Fitting a nanobody to the UPF0102 protein GXX47_01370

A tryptophan on a helix, with a phenylalanine in the loop just beyond, marks this site on GXX47_01370, a UPF0102 protein from a Bacillota bacterium. Our starting nanobody meets it with framework residues and all three binding loops (CDRs). Every structure and change in binding described here comes from a prediction, and none is measured.

Target: MAVNCRQRGDLYEEIAAGYLQGLGYEILARQYRTRRGEIDLVARDGDTIVFVEVKGRQAARFGLPQEAVDRRKQRRILHSAQHFLWSRGLFDWLCRFDVVVIYSTRSGGHQIEHIVGAFDAWS

Starting nanobody: QVQLVESGGGLVQAGGSLRLSCAASGRTFRLVSMGWFRQAPGKERDIVAAIEFDDGSTYYADSVKGRFTISRDNAKNTVYLQMNSLKPEDTAVYYCNALEYDPEQGLMGHSWGQGTQVTVSS

Structure prediction before any mutation:
């Protein structure tokens, strides 16, 4: 049986959400869409709003250097993040951008890499 | 740190026009967007209009669409709000806002101006 890419992506987002909730984050939104892009997860870590990109990778690549989120995608995420803040009245909150990478293992389990503050692209 | 200076507020008759300006200055900063918010007496501060600095995209609250226009001076970190067909309901303190990104901390945050009063008399 083949698993389509949408079903796999939804599974990874569920795994990521569960992981973040286990850290004490509150999930505020999932698959937040605007005209220009989508944010996979929006969460709250204390006093900071966290915008999360969820990625899947092969387990054999665990521990290898992580590919950066490209600038075009970063700008789409930023655009959607601004809309989220404006629509929810969160004008004075600090915000952070994280990446959660889900690695599929041969045994059918998953390993997680959480990269805090992953968007250093605006310099 | 960015400093925001608003100008152009005042008293105007209903149906009239005003143009607000906001200049951003100060030490090195990475502006993501600038915009205008307003707060009427007894109400929460609300977004009016905003412009993204990357591609010039604009956003408007439904209550001002077709009457207000936000624009940017391409050569400077200055934004303008052209306010036409003003109504008494537009009476508020108008605040300039800038969204900045600090790449060293990986954080975004807002900076605010001091506000300028706009009063629309009937």
């Amino acid at each position: 049986m083949a698993v389509n890419c949408r079903q796999r992506g939804d599974l990874y987002e569920e795994i990521a959400a569960g992981y973040l909730q286990g850290l004490g984050y509150e999930i505020l939104a999932r698959q937040y869409r605007t005209r220009r892009g989508e944010i996979d997860l929006v969460a709250r870590d204390g006093d900071t709003i966290v915008f999360v990109e969820v990625k899947g990778r092969q387990a054999a690549r665990f521990g290898l250097p992580q590919e950066a989120v490209d600038r075009r995608k970063q700008r789409r995420i930023l655009h959607s993040a601004q809309h989220f803040l404006w629509s929810r009245g969160l004008f004075d909150w600090l915000c952070r951008f994280d990446v959660v990478v889900i690695y599929s293992t041969r045994s059918g389990g998953h390993q997680i890499e959480h990269i805090v503050g992953a968007f250093d692209a605006w310099s | 740190q960015v400093q925001l200076v608003e100008s152009g507020g005042g008293l105007v008759q209903a149906g009239g026009s005003l143009r607000l300006s906001c200049a951003a200055s100060g030490r090195t900063f990475r502006l993501v967007s600038m915009g205008w918010f307003r707060q009427a007496p007894g109400k929460e501060r609300d977004i009016v209009a905003a412009i993204e600095f990357d591609d010039g995209s604009t956003y408007y609250a439904d209550s001002v669409k077709g009457r207000f226009t936000i624009s940017r001076d391409n050569a400077k970190n200055t934004v303008y709000l052209q306010m036409n067909s003003l109504k008494p309901e537009d009476t508020a303190v108008y605040y300039c806002n800038a969204l900045e990104y600090d790449p060293e901390q990986g954080l975004m945050g807002h900076s605010w101006g001091q506000g300028t009063q706009v009063t629309v008399s009937s």

Numbering runs sequentially along each chain, without an antibody scheme. All substitutions are in the nanobody, and each variant is built on and compared with the incumbent, the best design so far.

1. What happens with V32→L + L99→G, in CDR1 and CDR3? Predicted affinity decreases, and the starting design stays. V32 rests on the target's L78 and L99 on its Q82, both on one helix. The variant has no reliable placement, so we can only infer that leucine crowds the helix or that glycine leaves a gap.

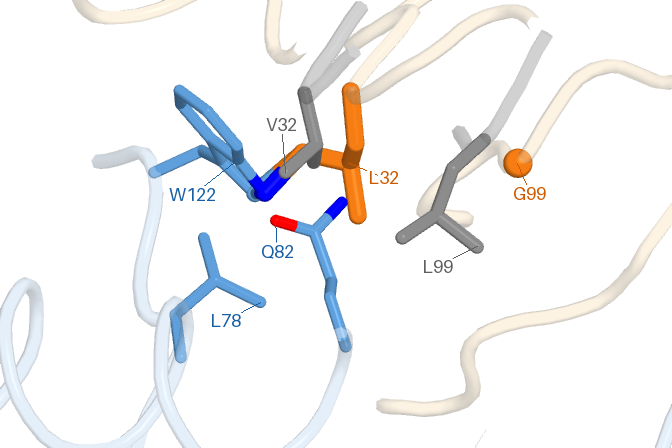
V32→L + L99→G near target L78, Q82 and W122, with old side chains gray, new ones orange and target residues blue. Here and below, any dashes link polar atoms that lie close in one sampled model; some don't hold up in repeat predictions, and the text doesn't count them.

2. How does R30→Y + D54→N + Y101→D fare, touching every CDR? It comes out far behind in the prediction, with no dependable binding mode. In the incumbent, R30 and Y101 both lean on the target's W122, while D54 forms a salt bridge with target R75. Losing the ring at 101 may matter, but the three effects cannot be separated.

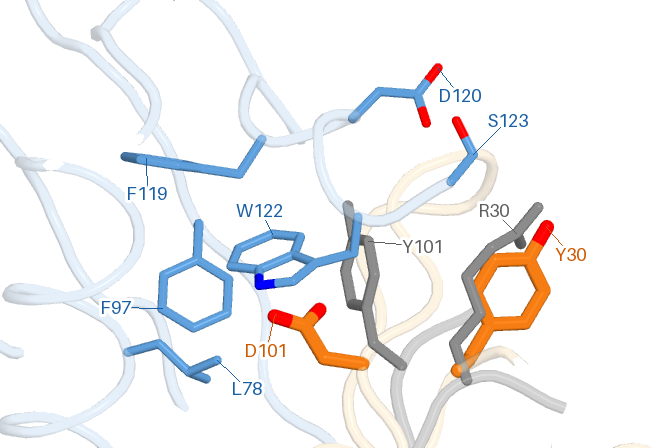
Y101→D and R30→Y, overlaid on the earlier pose, near target F119, D120 and W122.

3. And R30→K + D55→G + P103→R? Predicted affinity is about unchanged, so the incumbent stands. Lysine keeps the contact with target W122 but loses arginine's hydrogen bond to it. Glycine gives up a salt bridge to target R36, and R103 makes one with target D120, which proline only grazed. Gains and losses may cancel.

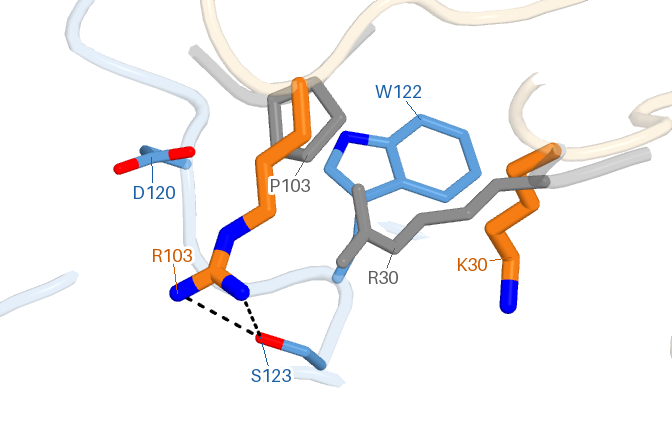
R30→K and P103→R beside target D120, W122 and S123.

4. What about E52→K + Y101→T, in CDR2 and CDR3? The variant underperforms badly in silico and cannot be placed with confidence. E52 hydrogen-bonds to the target's H79, so lysine would bring a positive charge to an arginine-rich region. Threonine also removes the ring that lay against target W122. Either could be responsible.

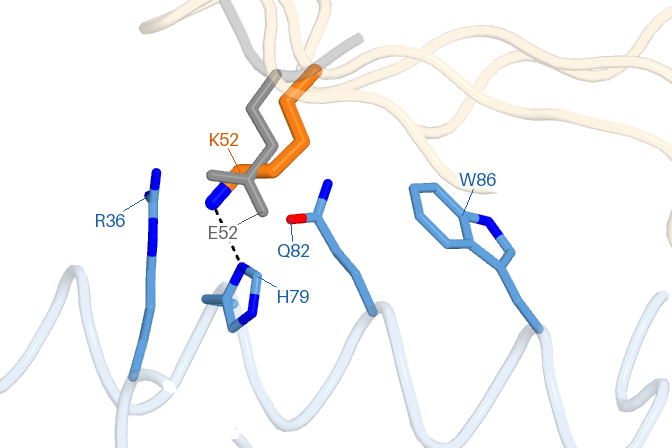
E52→K among target R36, H79, Q82 and W86.

5. Where does M108→I + H110→S in CDR3 lead? Predicted affinity decreases sharply, and the model settles on no clear arrangement. M108 lies against target L78, C95 and F97 and bonds backbone to backbone with C95, while H110 touches target F91. Branched isoleucine may fit where flexible methionine did only with difficulty, though it is not tested alone.

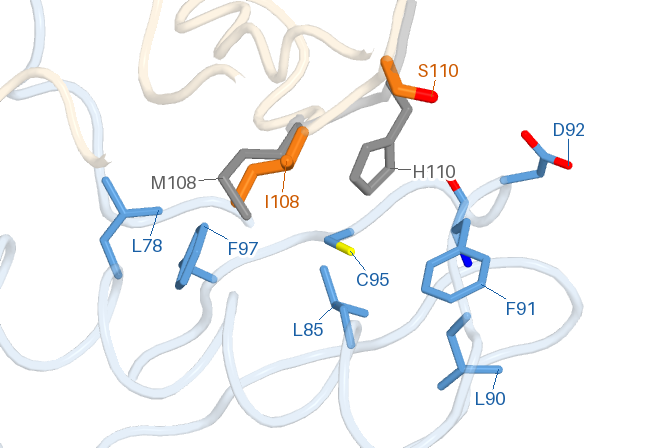
M108→I + H110→S, overlaid on the earlier pose, near target F91, C95 and F97.

6. What does S57→N + H110→W do, in CDR2 and CDR3? It comes out ahead in the prediction and becomes the incumbent. Asparagine keeps serine's hydrogen bond to target R36 and also presses against it. Where histidine met only target F91, tryptophan covers L85, F91 and D92 and hydrogen-bonds to the backbone of L90 and F91. The broader ring plausibly suits this partly hydrophobic loop, though N57 may share the credit.

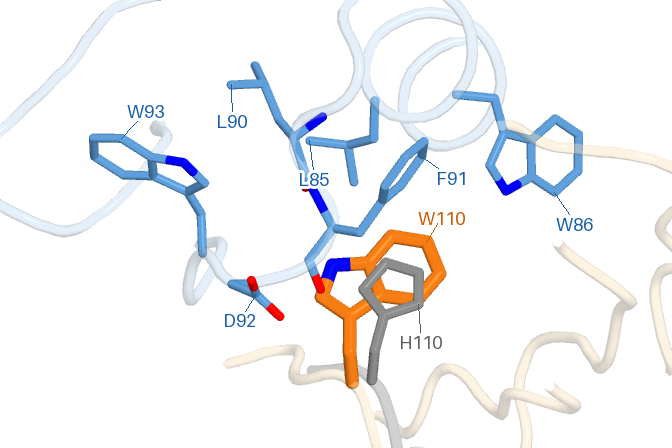
H110→W beside target L85, L90, F91 and D92.

7. How about D55→E + L99→S, in the same two loops? The pair is expected to reduce affinity and is dropped. The acid at 55, now paired with target R75, switches to R36 as glutamate, and the nanobody's D54 takes over R75. Serine hydrogen-bonds to target Q82 where leucine packed against it. With the salt bridges merely rearranged, lost hydrophobic bulk at 99 seems the likelier cost.

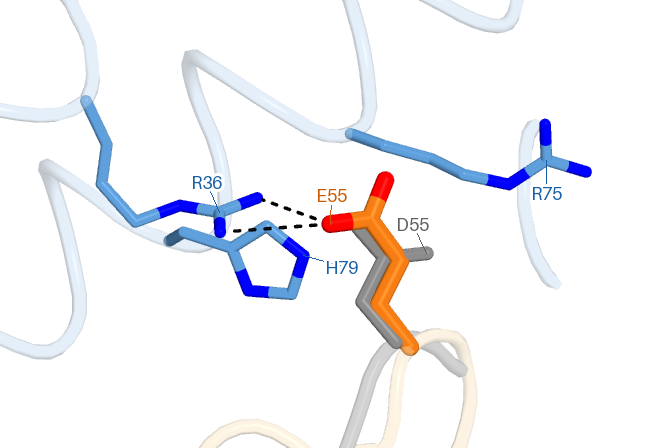
D55→E near target R36, R75 and H79.

8. What follows from D55→G + Y101→F + W110→S? The variant draws level in silico and is not kept. Glycine loses the salt bridge to target R75. Phenylalanine gives up tyrosine's hydrogen bonds but nestles against the target's hydrophobic L78, F97 and F119. Serine sheds tryptophan's packing and retains a hydrogen bond to the target's F91 backbone. Serine is thus tolerable at 110 here, which casts more suspicion on M108→I in variant 5.

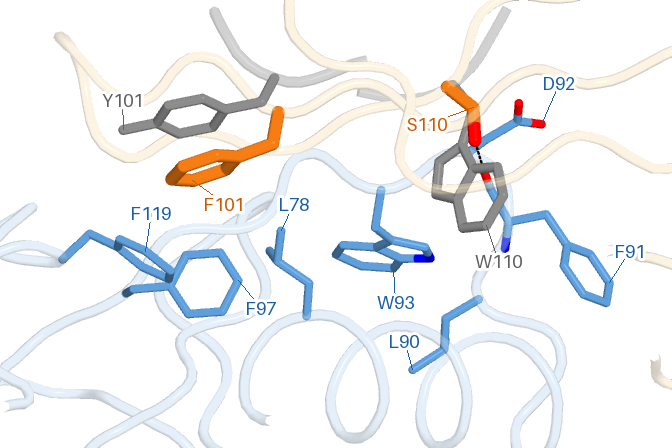
Y101→F and W110→S with target L78, F91, F97 and F119.

9. What comes of L99→D + G106→S, both in CDR3? The prediction puts it far behind, without a trustworthy pose. Aspartate places a charge where leucine lay against target Q82, and G106 had only brushed the target's strand around R96. Every replacement of L99 so far accompanies a decline, which points tentatively to that position.

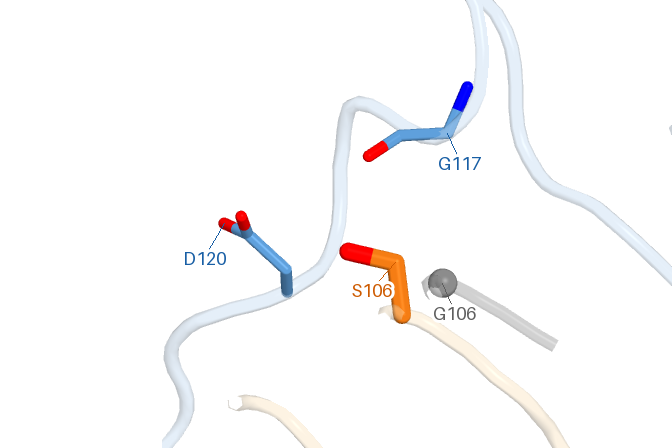
G106→S, overlaid on the earlier pose, near target G117 and D120.

10. How does V32→A + G109→L compare, in CDR1 and CDR3? It outperforms the incumbent in silico and replaces it. Alanine withdraws from valine's contacts with target L78 and Q82, and the nanobody's Y101 now reaches L78. Leucine packs against target L94, which glycine hardly reached. Extra room at 32, the new hydrophobic contact, or both could explain the gain.

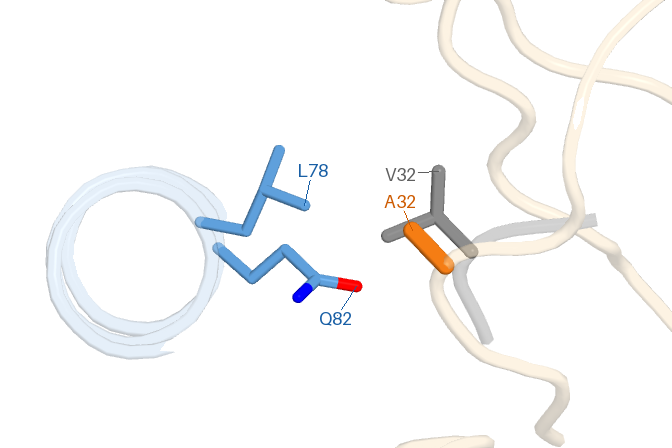
V32→A next to target L78 and Q82.

11. What about D54→I + G106→K, in CDR2 and CDR3? Predicted affinity holds roughly steady, and the incumbent remains. Isoleucine trades a salt bridge with target R75 for packing against R75 and W122. Lysine touches target G117 but loses the backbone hydrogen bond that G106 now makes with target F97. Neither the acid nor the glycine appears indispensable.

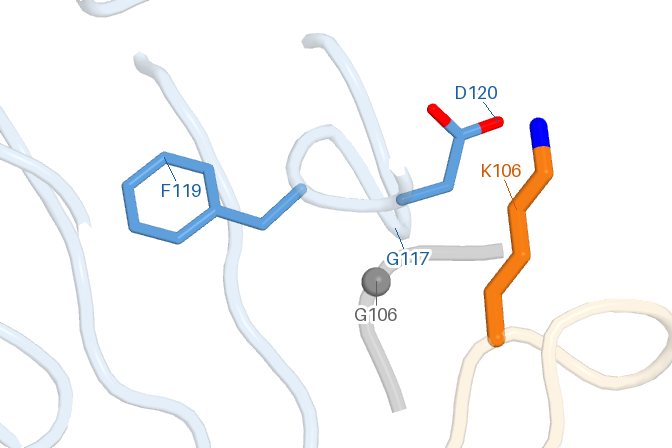
G106→K beside target G117, F119 and D120.

12. And L107→P + L109→I, farther along CDR3? This variant comes out behind in the prediction and is set aside. Leucine's packing on target R96 disappears at 107, as does the contact with target L94 at 109. The backbone hydrogen bonds from G106 and M108 to target F97 and C95 also vanish. Proline, rigid and lacking a backbone NH, probably disturbs this pairing with the target's strand.

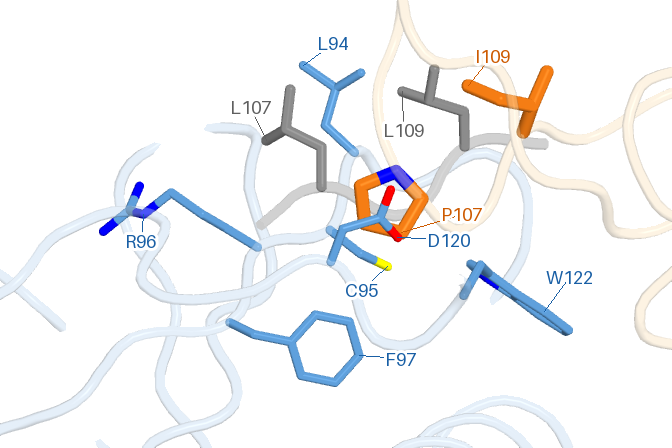
L107→P + L109→I along target L94, C95, R96 and F97.

13. What is the effect of S33→F + Y59→H, in CDR1 and CDR2? It is expected to reduce affinity greatly, and the docking becomes uncertain. S33 hydrogen-bonds to target Q82 and touches W86, while Y59 lies on target H83 and W86. A rigid phenyl ring may not fit at 33, or histidine may cover the helix less well than tyrosine.

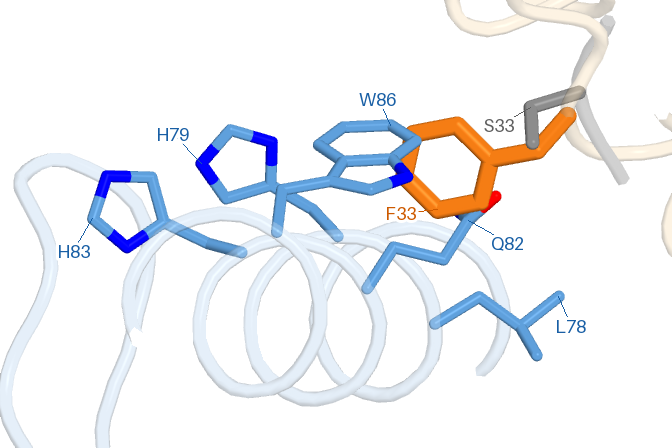
S33→F, overlaid on the earlier pose, near target Q82, H83 and W86.

14. How does S33→L + G106→K + L109→G fare? Predicted affinity increases, giving a new incumbent that sits differently on the target. Leucine packs against target Q82 and F91, and its backbone now supplies the hydrogen bond to Q82. K106 again touches target G117, and G109 largely releases target L94. Elsewhere in CDR1, R30 gains a salt bridge to target D120, and L31 and A32 engage target W122. Since G106→K was part of a neutral variant and 109 loses contact, L33 is the likeliest contributor, though it is not isolated.

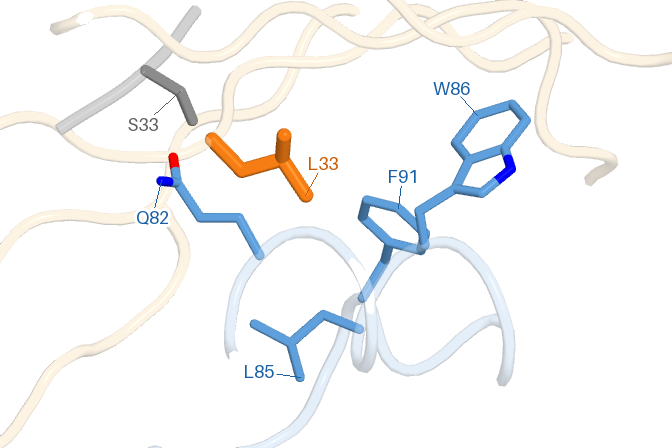
S33→L among target Q82, L85, W86 and F91.

15. What happens with R30→K + A32→L + W110→T, in CDR1 and CDR3? It underperforms by a wide margin in silico, and the incumbent stays. The nanobody shifts again, and lysine loses arginine's hold on target D120 and W122. L32 meets target F119 instead of Q82 and W122. Threonine replaces tryptophan's packing on target F91, D92 and W93 with just a hydrogen bond to the D92 backbone. Earlier neutral variants carried K30 or a small residue at 110, so L32 is a suspect, although the newer pose may depend on all three.

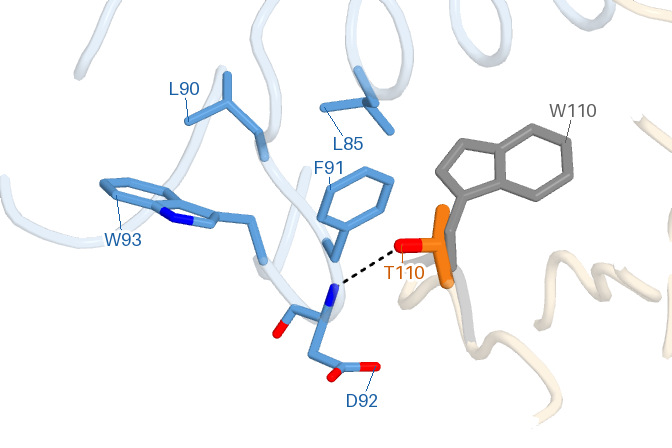
W110→T, with the old binder overlaid on the new pose, near target F91, D92 and W93.

The best design is variant 14, which comes out far ahead of the start in the prediction and has a confidently modelled interface. It carries V32→A + S33→L + S57→N + G106→K + H110→W, with position 109 back to glycine.

Final nanobody: QVQLVESGGGLVQAGGSLRLSCAASGRTFRLALMGWFRQAPGKERDIVAAIEFDDGNTYYADSVKGRFTISRDNAKNTVYLQMNSLKPEDTAVYYCNALEYDPEQKLMGWSWGQGTQVTVSS

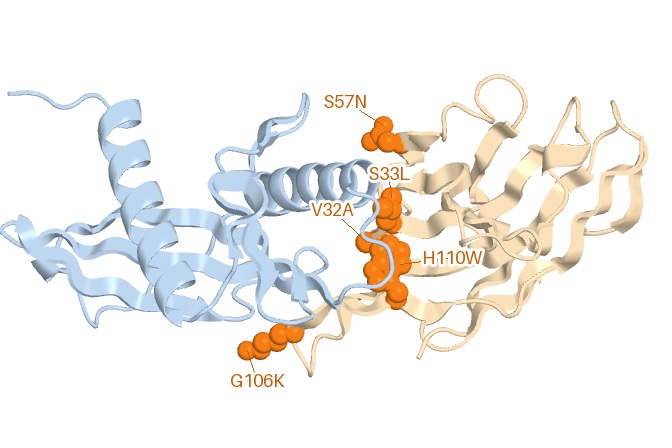
The final complex, with the target pale blue, the nanobody pale orange and side chains that differ from the start as orange spheres.

What does this target want? The predictions favor hydrophobic cover for its W86 and F91, supplied by the nanobody's L33, F37, I47, A50, Y59 and W110. They favor a CDR3 backbone paired with the target's strand at C95, with L107 on target R96 and M108 against F97. Near target D120 and W122, they favor a small residue at 32, an aromatic ring at 101 and, in the final pose, arginine at 30. Acids at 52, 54 and 55 complement target R36 and R75, although those at 54 and 55 each seem expendable.

The predictions argue against leucine at 32, phenylalanine at 33, lysine at 52, replacing L99, small polar residues at 101, proline at 107 and isoleucine at 108. Each was tried only alongside other substitutions, so these cautions remain inferences.